The target was a DUF3168 domain-containing protein from Deinococcus, possibly represented here by a single domain.

Target sequence: MSGPYDVLADAYAALLELTERVYLPDQSLPDDETPLIRLDLIGWTDRARYGSASALTRIQVSVWANSLDAAISLHQQARERLVGLRYRPDGGGQLSDPDTKQFGWRADYRR

Starting nanobody (VHH) sequence, numbered sequentially along the chain: DVQLQASGGGSVQAGGSLRLSCVASQNLLDFNYVGWYRQVPGSQRERVALIVFNSPHYAGSVEGRFTISRDNAKNSIYLQMNNLKPEDSAVYYCRASGENSYWGQGTQVTVSS

Backbone model:
């Protein structure tokens, strides 16, 4: 059945190739179980006025790992998968969590 | 607690077909994805086919040969495997994953040359 995240299905499936720890917005993140990827839907636009059934989708992908090198590597792999699905990168930046000592990278994509 | 019961494995010659079934003890729509993984001794379980929400997705090695489907009324997931190759020999596990993740007990598929 369709869920609120149906527009994310192909991205979610592609990111599962990198880690089984792929989380949606309604899921709690573990504090210390990395590597992980969080996939958020941050917006969309209905394009139906031009006769297209597709919508412009904006997503945010956050990766977390136990070192900066690992986080960057996981992000690069995620980017390759999403670009293959015709998402275009739309900004991003480094994250850190001093309490858990995990390293993160957040990137936005649109399609 | 969710229980998954897999069946339909067996032995078949290369080029043959098998159909796997998995029955869940609760509504499959409660999960983010359901599907099939496989494992060869000495390796990690690998994804074969998933239904993510309502969309099927396949590993590249099986695309075009395998078809995943779901019957929500019977809480069942199926994997139709056509044109089987010796490389497809493995234990096949069904999975249902959402807030928690559940696995079936596995069913052996053996493909002879």
């Amino acid at each position: 059945m369709s869920g609120p995240y149906d527009v994310l299905a192909d991205a979610y499936a592609a990111l599962l190739e990198l880690t089984e720890r792929v989380y949606l917005p309604d899921q709690s993140l573990p504090d210390d179980e990395t590597p992980l990827i969080r996939l958020d839907l941050i917006g969309w636009t209905d394009r139906a006025r031009y006769g297209s059934a597709s919508a412009l989708t904006r997503i945010q992908v956050s990766v977390w790992a136990n070192s900066l090198d690992a986080a960057i590597s996981l992000h690069q792999q995620a980017r390759e998968r999403l670009v293959g699905l015709r998402y275009r990168p739309d900004g991003g930046g480094q994250l850190s969590d001093p309490d858990t000592k995990q390293f993160g990278w957040r990137a936005d994509y649109r399609r | 607690d969710v229980q998954l019961q897999a069946s339909g494995g067996g032995s078949v010659q290369a080029g043959g077909s098998l159909r796997l079934s998995c029955v869940a003890s609760q509504n499959l729509l409660d999960f983010n994805y359901v599907g099939w993984y496989r494992q060869v001794p000495g390796s990690q379980r690998e994804r074969v086919a998933l239904i993510v929400f309502n969309s099927p997705h396949y590993a590249g090695s099986v695309e075009g040969r395998f078809t995943i489907s779901r019957d929500n009324a019977k809480n069942s997931i199926y994997l139709q495997m056509n044109n089987l190759k010796p490389e497809d020999s493995a234990v096949y596990y069904c999975r249902a994953s959402g807030e928690n993740s559940y696995w079936g007990q596995g069913t052996q598929v053996t493909v002879s040359s």

All structures and binding outcomes were computed from models of the target–binder complex rather than measured.

In the Asn54→Thr variant, predicted recognition of the target was about the same as in the starting design. Asn54, in CDR2, had rested against target Met1 and hydrogen-bonded to its backbone, whereas threonine only grazed target Ser2 and Asp6. The bond to the target's N-terminus therefore seemed dispensable, and the starting design was retained.

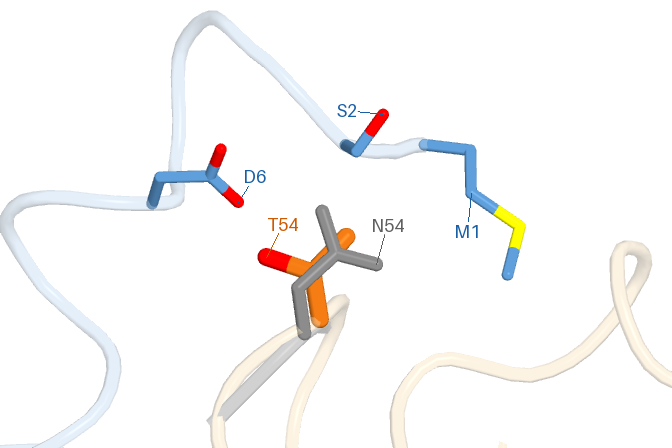
Asn54→Thr near target Met1, Ser2 and Asp6, with the old side chain in gray, the new one in orange and target residues in blue. The close-ups each come from a single predicted structure, whose polar contacts are dashed; the description keeps to bonds found in a majority of the models.

In silico, Asn32→Ala lowered affinity relative to the starting design. This CDR1 asparagine had packed against target Tyr12 and Leu24, which a methyl group may have been too short to reach. The variant could not be placed reliably on the target, so that explanation remained tentative.

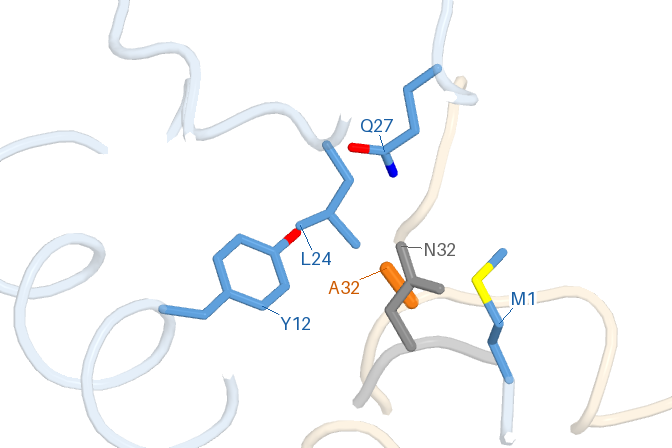
Asn32→Ala with target Met1, Tyr12, Leu24 and Gln27.

Val52→Leu + Asn54→His + Gly98→Thr + Glu99→Asn was expected to weaken the starting complex. In CDR2, Val52 had sat against target Ala9, Tyr12 and Ala13, where a longer side chain might crowd the helix. In CDR3, the Gly98 backbone had bonded to target Gln27. No dependable binding mode emerged, and no single mutation could be blamed.

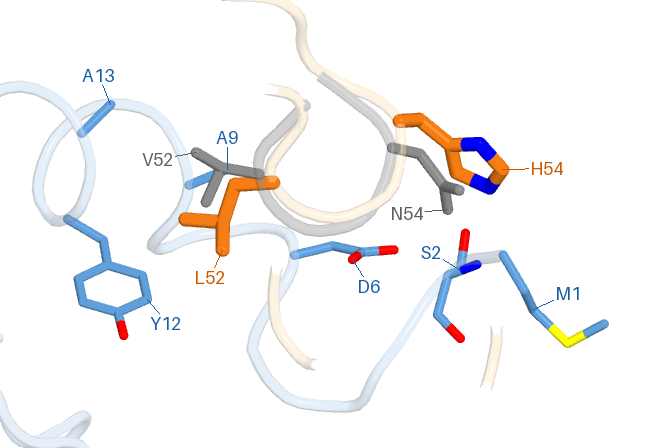
Val52→Leu and Asn54→His, overlaid on the earlier design's pose, with target Met1, Asp6, Ala9, Tyr12 and Ala13.

In the Tyr33→Phe + His57→Tyr + Ser97→Lys + Glu99→Asp variant, predicted recognition was poorer than in the starting design. Tyr33 of CDR1 had packed on target Tyr12 and Leu16, and His57 of CDR2 on target Asp10 and Ala13. The mutations removed a hydroxyl from the first ring and enlarged the second, but the pose was too uncertain to show whether either mattered.

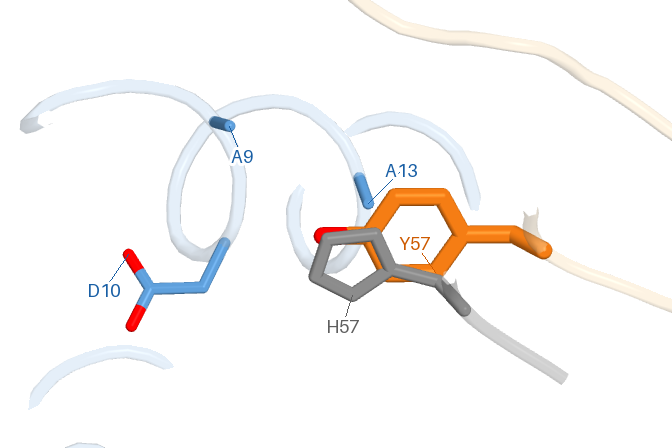
His57→Tyr with target Ala9, Asp10 and Ala13.

Asn54→Ser + Glu99→Asn raised computed affinity and became the best design so far. Ser54 gave up the bond to target Met1 and lightly touched target Asp6, while Asn99, like the glutamate before it, skimmed target Gln27 and Ser28. These faint contacts did not explain the gain. Removing a negative charge near target Asp26 may have helped, although the two mutations were not tested separately.

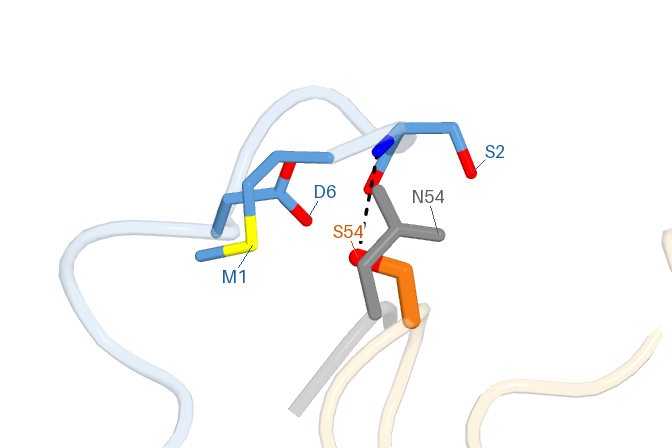
Asn54→Ser with target Met1, Ser2 and Asp6.

Ser97→Arg, added to that design, was expected to weaken the complex. The CDR3 serine had made no steady contact, and arginine merely brushed target Glu20, Tyr23 and Gln27. Framework Arg47 also lost its packing on target Glu17. In this setting the long cationic side chain apparently found no firm partner, and the mutation was dropped.

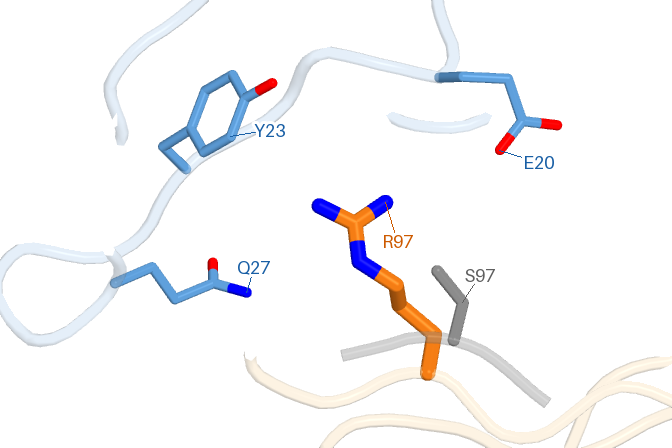
Ser97→Arg with target Glu20, Tyr23 and Gln27.

In the Tyr33→Phe + Leu50→Phe + Ser55→Gln + Gly98→Asp variant, predicted recognition was far poorer than in the best design so far. Leu50 and Ser55 of CDR2 had lain at the fringes of target Leu16 and Ala9, respectively. Added bulk there, or a new carboxylate facing an acidic target, could have been responsible, but the model offered no trustworthy pose.

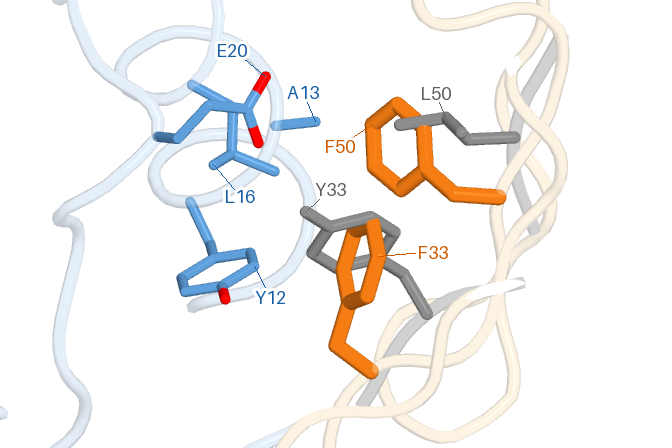
Tyr33→Phe and Leu50→Phe with target Tyr12, Ala13, Leu16 and Glu20.

In silico, Leu29→Glu + Ser55→Val + His57→Leu + Ser97→Arg raised affinity greatly, and this became the best design so far. Arg97 now formed a salt bridge with target Glu20, packed on target Leu16, and hydrogen-bonded to target Tyr12 and the backbone of target Glu20 and Val22. Such a site suits arginine, whose guanidinium can donate hydrogen bonds in several directions while its stem covers nonpolar surface. Val55 packed on target Asp6 and Ala9, and Leu57 on target Ala9 and Asp10, whereas Glu29 in CDR1 made no steady contact.

Elsewhere in the binder, Tyr33 gained packing on target Ala13 and Phe53 on target Asp6 and Leu8, while Asn32 and Val52 eased away from target Tyr12. Because Ser97→Arg alone had been unfavorable, the nonpolar CDR2 residues may have seated the binder so that the arginine could engage. The credit belonged to the combination.

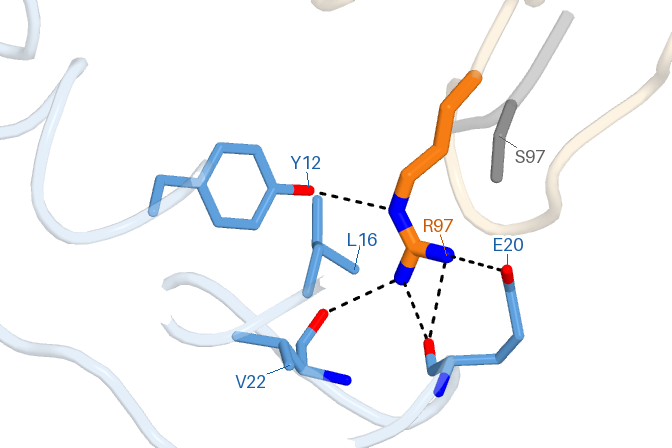
Ser97→Arg with target Tyr12, Leu16, Glu20 and Val22.

Tyr33→Arg was expected to weaken this new complex. Tyrosine had covered target Tyr12, Ala13 and Leu16. Arginine kept Tyr12 but turned toward target Leu24 and Gln27 and formed a salt bridge with target Asp26. Binder Phe53 also lost target Asp6, Leu8 and Ala9, suggesting that the new polar contacts did not repay the loss of helix packing.

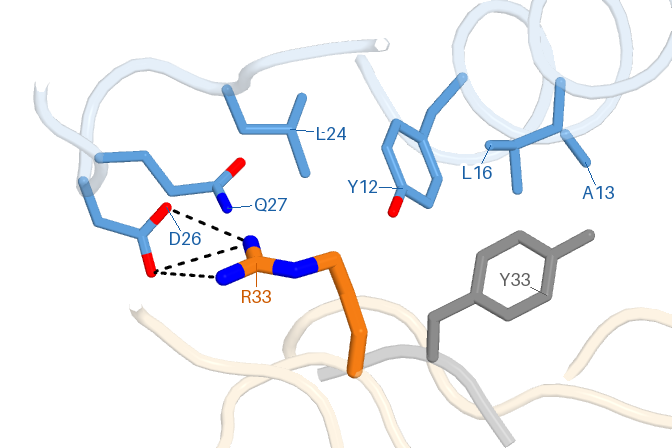
Tyr33→Arg with target Tyr12, Ala13, Leu16, Leu24, Asp26 and Gln27.

In the Tyr33→His variant, predicted recognition was far poorer than in the best design so far. Histidine packed on and hydrogen-bonded to target Tyr12 but did not reach target Ala13 or Leu16, and the salt bridge from binder Arg97 to target Glu20 disappeared. Like arginine, the smaller, more polar ring seemed unable to cover the nonpolar patch that tyrosine had spanned.

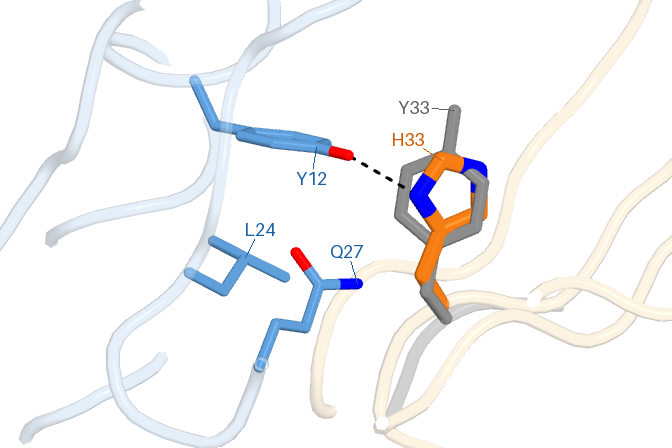
Tyr33→His, with the old binder overlaid on the new pose, near target Tyr12, Leu24 and Gln27.

Arg97→Glu sharply lowered computed affinity. Glutamate retained the packing on target Leu16 but none of arginine's polar bonds. Binder Arg95 and Ser101 also lost their bonds to target Glu20, and Gly98 its bond to target Gln27. A carboxylate placed near Glu20 and backbone carbonyls was probably repelled, unsettling much of CDR3, and Arg97 was kept.

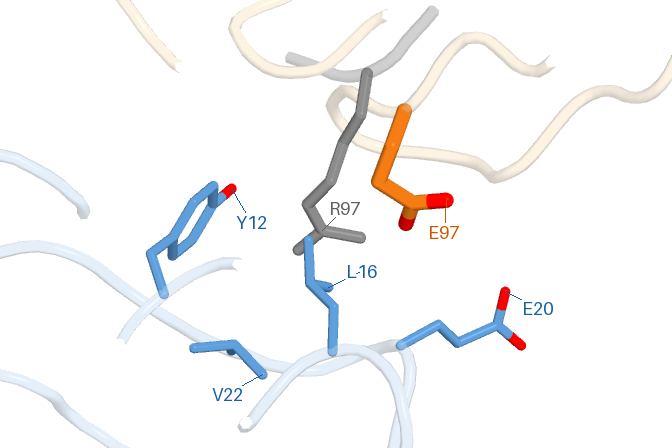
Arg97→Glu with target Tyr12, Leu16, Glu20 and Val22.

Val55→Thr + Leu57→Tyr was expected to weaken the complex markedly relative to the best design so far. The original pair had lain along target Asp6, Ala9 and Asp10. Threonine replaces one of valine's methyl groups with a hydroxyl, and tyrosine is bulkier than leucine, so either could have spoiled the fit around Ala9. The variant's position on the target was unresolved.

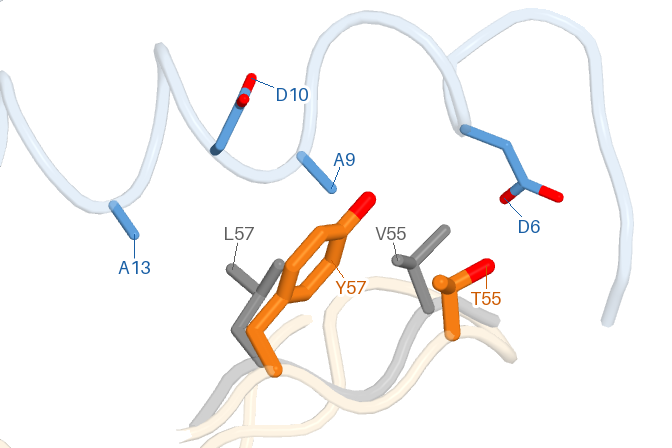
Val55→Thr and Leu57→Tyr, overlaid on the earlier design's pose, with target Asp6, Ala9, Asp10 and Ala13.

In the Asn32→Thr + Tyr33→Asp + Phe53→Trp + Gly98→Thr variant, predicted recognition was far poorer than in the best design so far. Phe53 of CDR2 had nestled among target Tyr5, Asp6, Leu8, Ala9, Tyr12 and Leu24, whereas tryptophan lay on target Gly3, Tyr5 and Leu24, perhaps too large for the same site. Asp33 bonded to target Tyr12 but left Ala13 and Leu16 uncovered. Thr32 and the Thr98 backbone both bonded to target Gln27, yet the Arg97 salt bridge to target Glu20 and the Ser54 backbone bond to target Asp6 were lost.

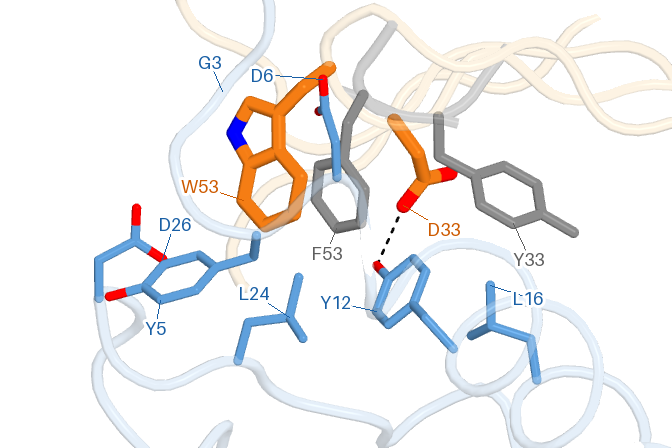
Phe53→Trp and Tyr33→Asp with target Gly3, Tyr5, Asp6, Tyr12, Leu16, Leu24 and Asp26.

In silico, Tyr33→Trp + Val55→Leu lowered affinity greatly. Both mutations enlarged side chains that already lay against the target helix, Tyr33 at Tyr12, Ala13 and Leu16, and Val55 at Asp6 and Ala9. Crowding was a plausible cause, though no reliable structure was available to confirm it.

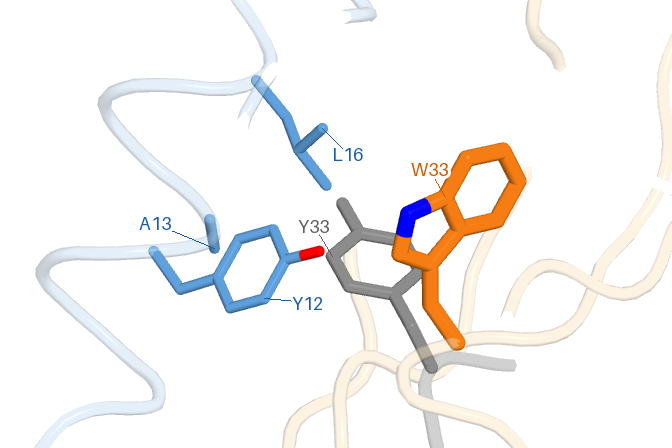
Tyr33→Trp with target Tyr12, Ala13 and Leu16.

Tyr33→Ile + Leu50→Lys + Phe53→Thr + Arg97→Ser was expected to leave the complex far weaker than that of the best design so far. It removed the two aromatic rings flanking target Tyr12, stripped away the arginine's bonds around target Glu20, and introduced a charge near target Ala13. The binder adopted no well-defined pose, and these effects could not be separated.

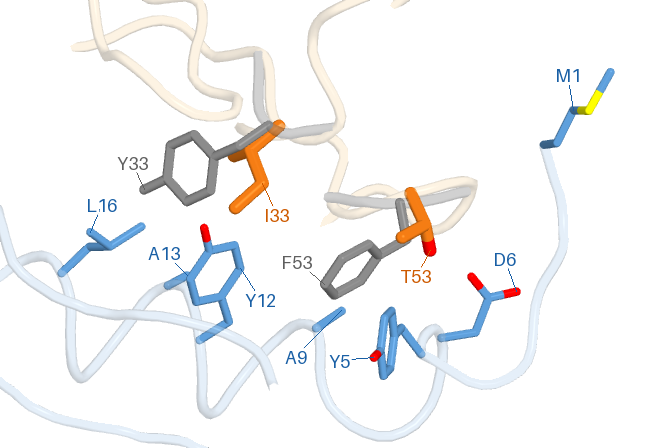
Phe53→Thr and Tyr33→Ile, overlaid on the earlier design's pose, with target Tyr5, Asp6, Ala9, Tyr12, Ala13 and Leu16.

In the Gly98→Ala variant, predicted recognition was essentially intact. Alanine lost glycine's backbone bond to target Gln27 and only grazed that residue and target Tyr12. The neighboring binder Asn99 gained a hydrogen bond to Gln27, which may have compensated. With no clear advantage to alanine, glycine was retained.

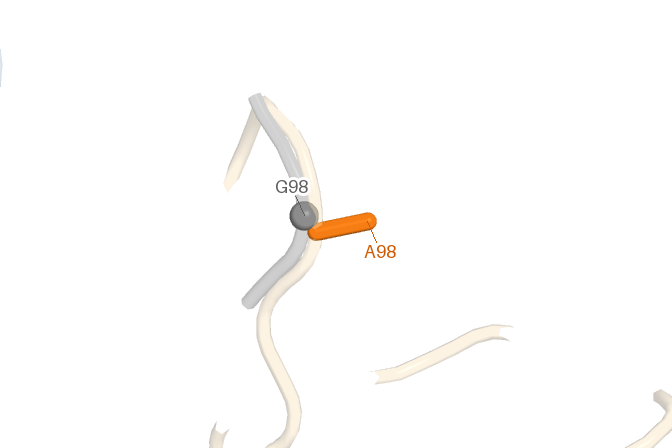
Gly98→Ala, with no target residue close enough to be drawn.

Pro56→Ile raised computed affinity and gave a new best design so far. Neither residue at this CDR2 position made steady contact with the target. However, framework Tyr37 gained a hydrogen bond and packing with target Glu17, and Arg47 regained its packing there. Releasing proline's backbone constraint may have let the framework settle closer to the helix.

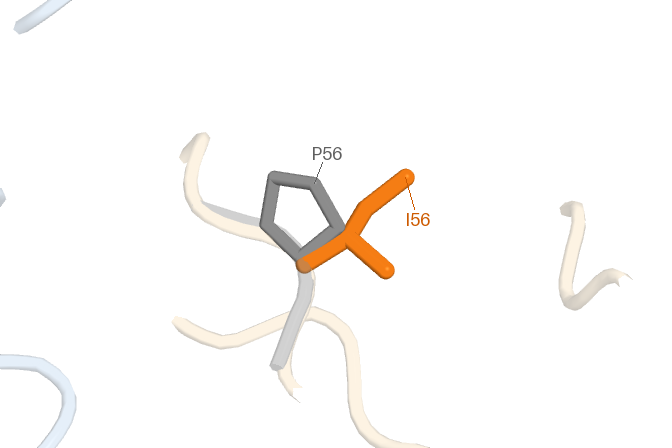
Pro56→Ile, with no target residue near enough to be shown.

Tyr33→Lys + Leu50→Tyr + Ser54→Asn + Asn99→Ile was expected to weaken that complex severely. In the parent, Ser54 had hydrogen-bonded to target Asp6, and Asn99 had packed on target Gln27 and Ser28 and bonded to the Ser28 backbone. Isoleucine has no polar side chain for such a bond, and lysine probably suited the nonpolar patch under Tyr33 poorly. The variant's own contacts could not be established.

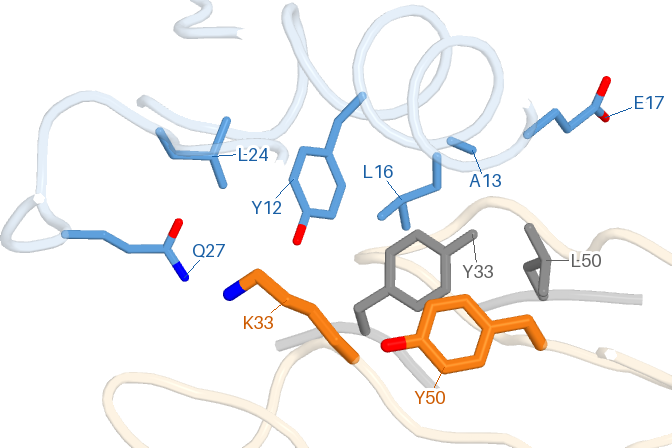
Tyr33→Lys and Leu50→Tyr with target Tyr12, Ala13, Leu16, Glu17, Leu24 and Gln27.

In the Ser54→Asn + Val55→Ser + Leu57→His + Arg97→Ser variant, predicted recognition was far poorer than in the best design so far. These reversions to the starting residues removed the side chains that had engaged target Asp6, Ala9 and Asp10, along with the arginine at target Glu20. The pose was uncertain, but the result was consistent with these positions supporting the interface as a group.

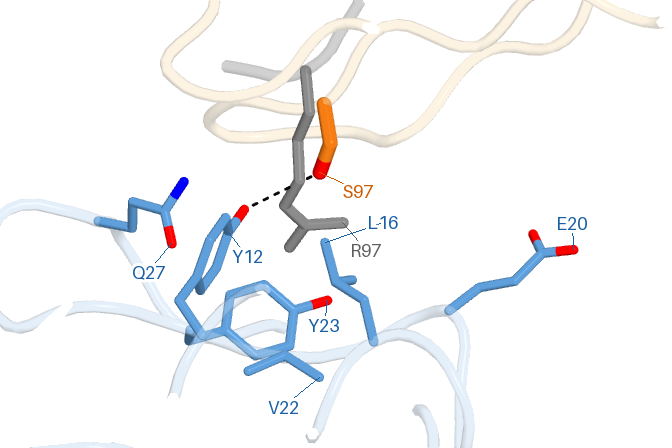
Arg97→Ser with target Tyr12, Leu16, Glu20, Val22, Tyr23 and Gln27.

The best design overall carried Leu29→Glu + Asn54→Ser + Ser55→Val + Pro56→Ile + His57→Leu + Ser97→Arg + Glu99→Asn. Its interface was modeled with confidence, and its predicted binding was far stronger than that of the starting design.

Final sequence: DVQLQASGGGSVQAGGSLRLSCVASQNLEDFNYVGWYRQVPGSQRERVALIVFSVILYAGSVEGRFTISRDNAKNSIYLQMNNLKPEDSAVYYCRARGNNSYWGQGTQVTVSS

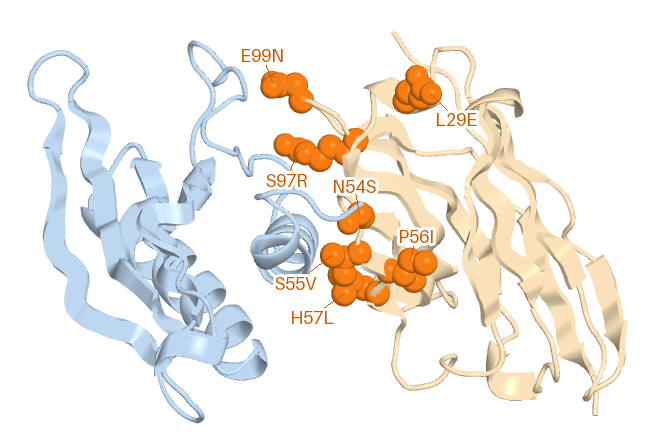
The whole final complex, with the target in pale blue, the binder in pale orange and side chains that differ from the start as orange spheres.

Overall, the predictions favored a binder that covered the nonpolar face of the target helix and met its acidic residues with hydrogen-bond donors and positive charge. Binder Tyr33 spanned target Tyr12, Ala13 and Leu16, and Phe53 filled the site bounded by target Tyr5, Leu8, Ala9, Tyr12 and Leu24. Modestly sized aliphatic residues at binder positions 52, 55 and 57 lined target Ala9 and Asp10, with a small polar Ser54 at target Asp6. Target Glu17 was held by binder Tyr37 and Arg47, and target Glu20 by Arg95, Arg97, Ser101 and Trp103. Arg97 was favored only in company with other mutations, including Val55 and Leu57. At the edge, binder Gly98 and Asn99 met target Gln27 and Ser28, and isoleucine was preferred to proline at binder position 56.

The clearest changes to avoid, according to the models, were a negative charge at binder position 97 and arginine or histidine in place of Tyr33. Larger side chains at binder positions 50, 52, 53 and 57, and leucine in place of Val55, also accompanied poorer predictions, although only in combination with other mutations.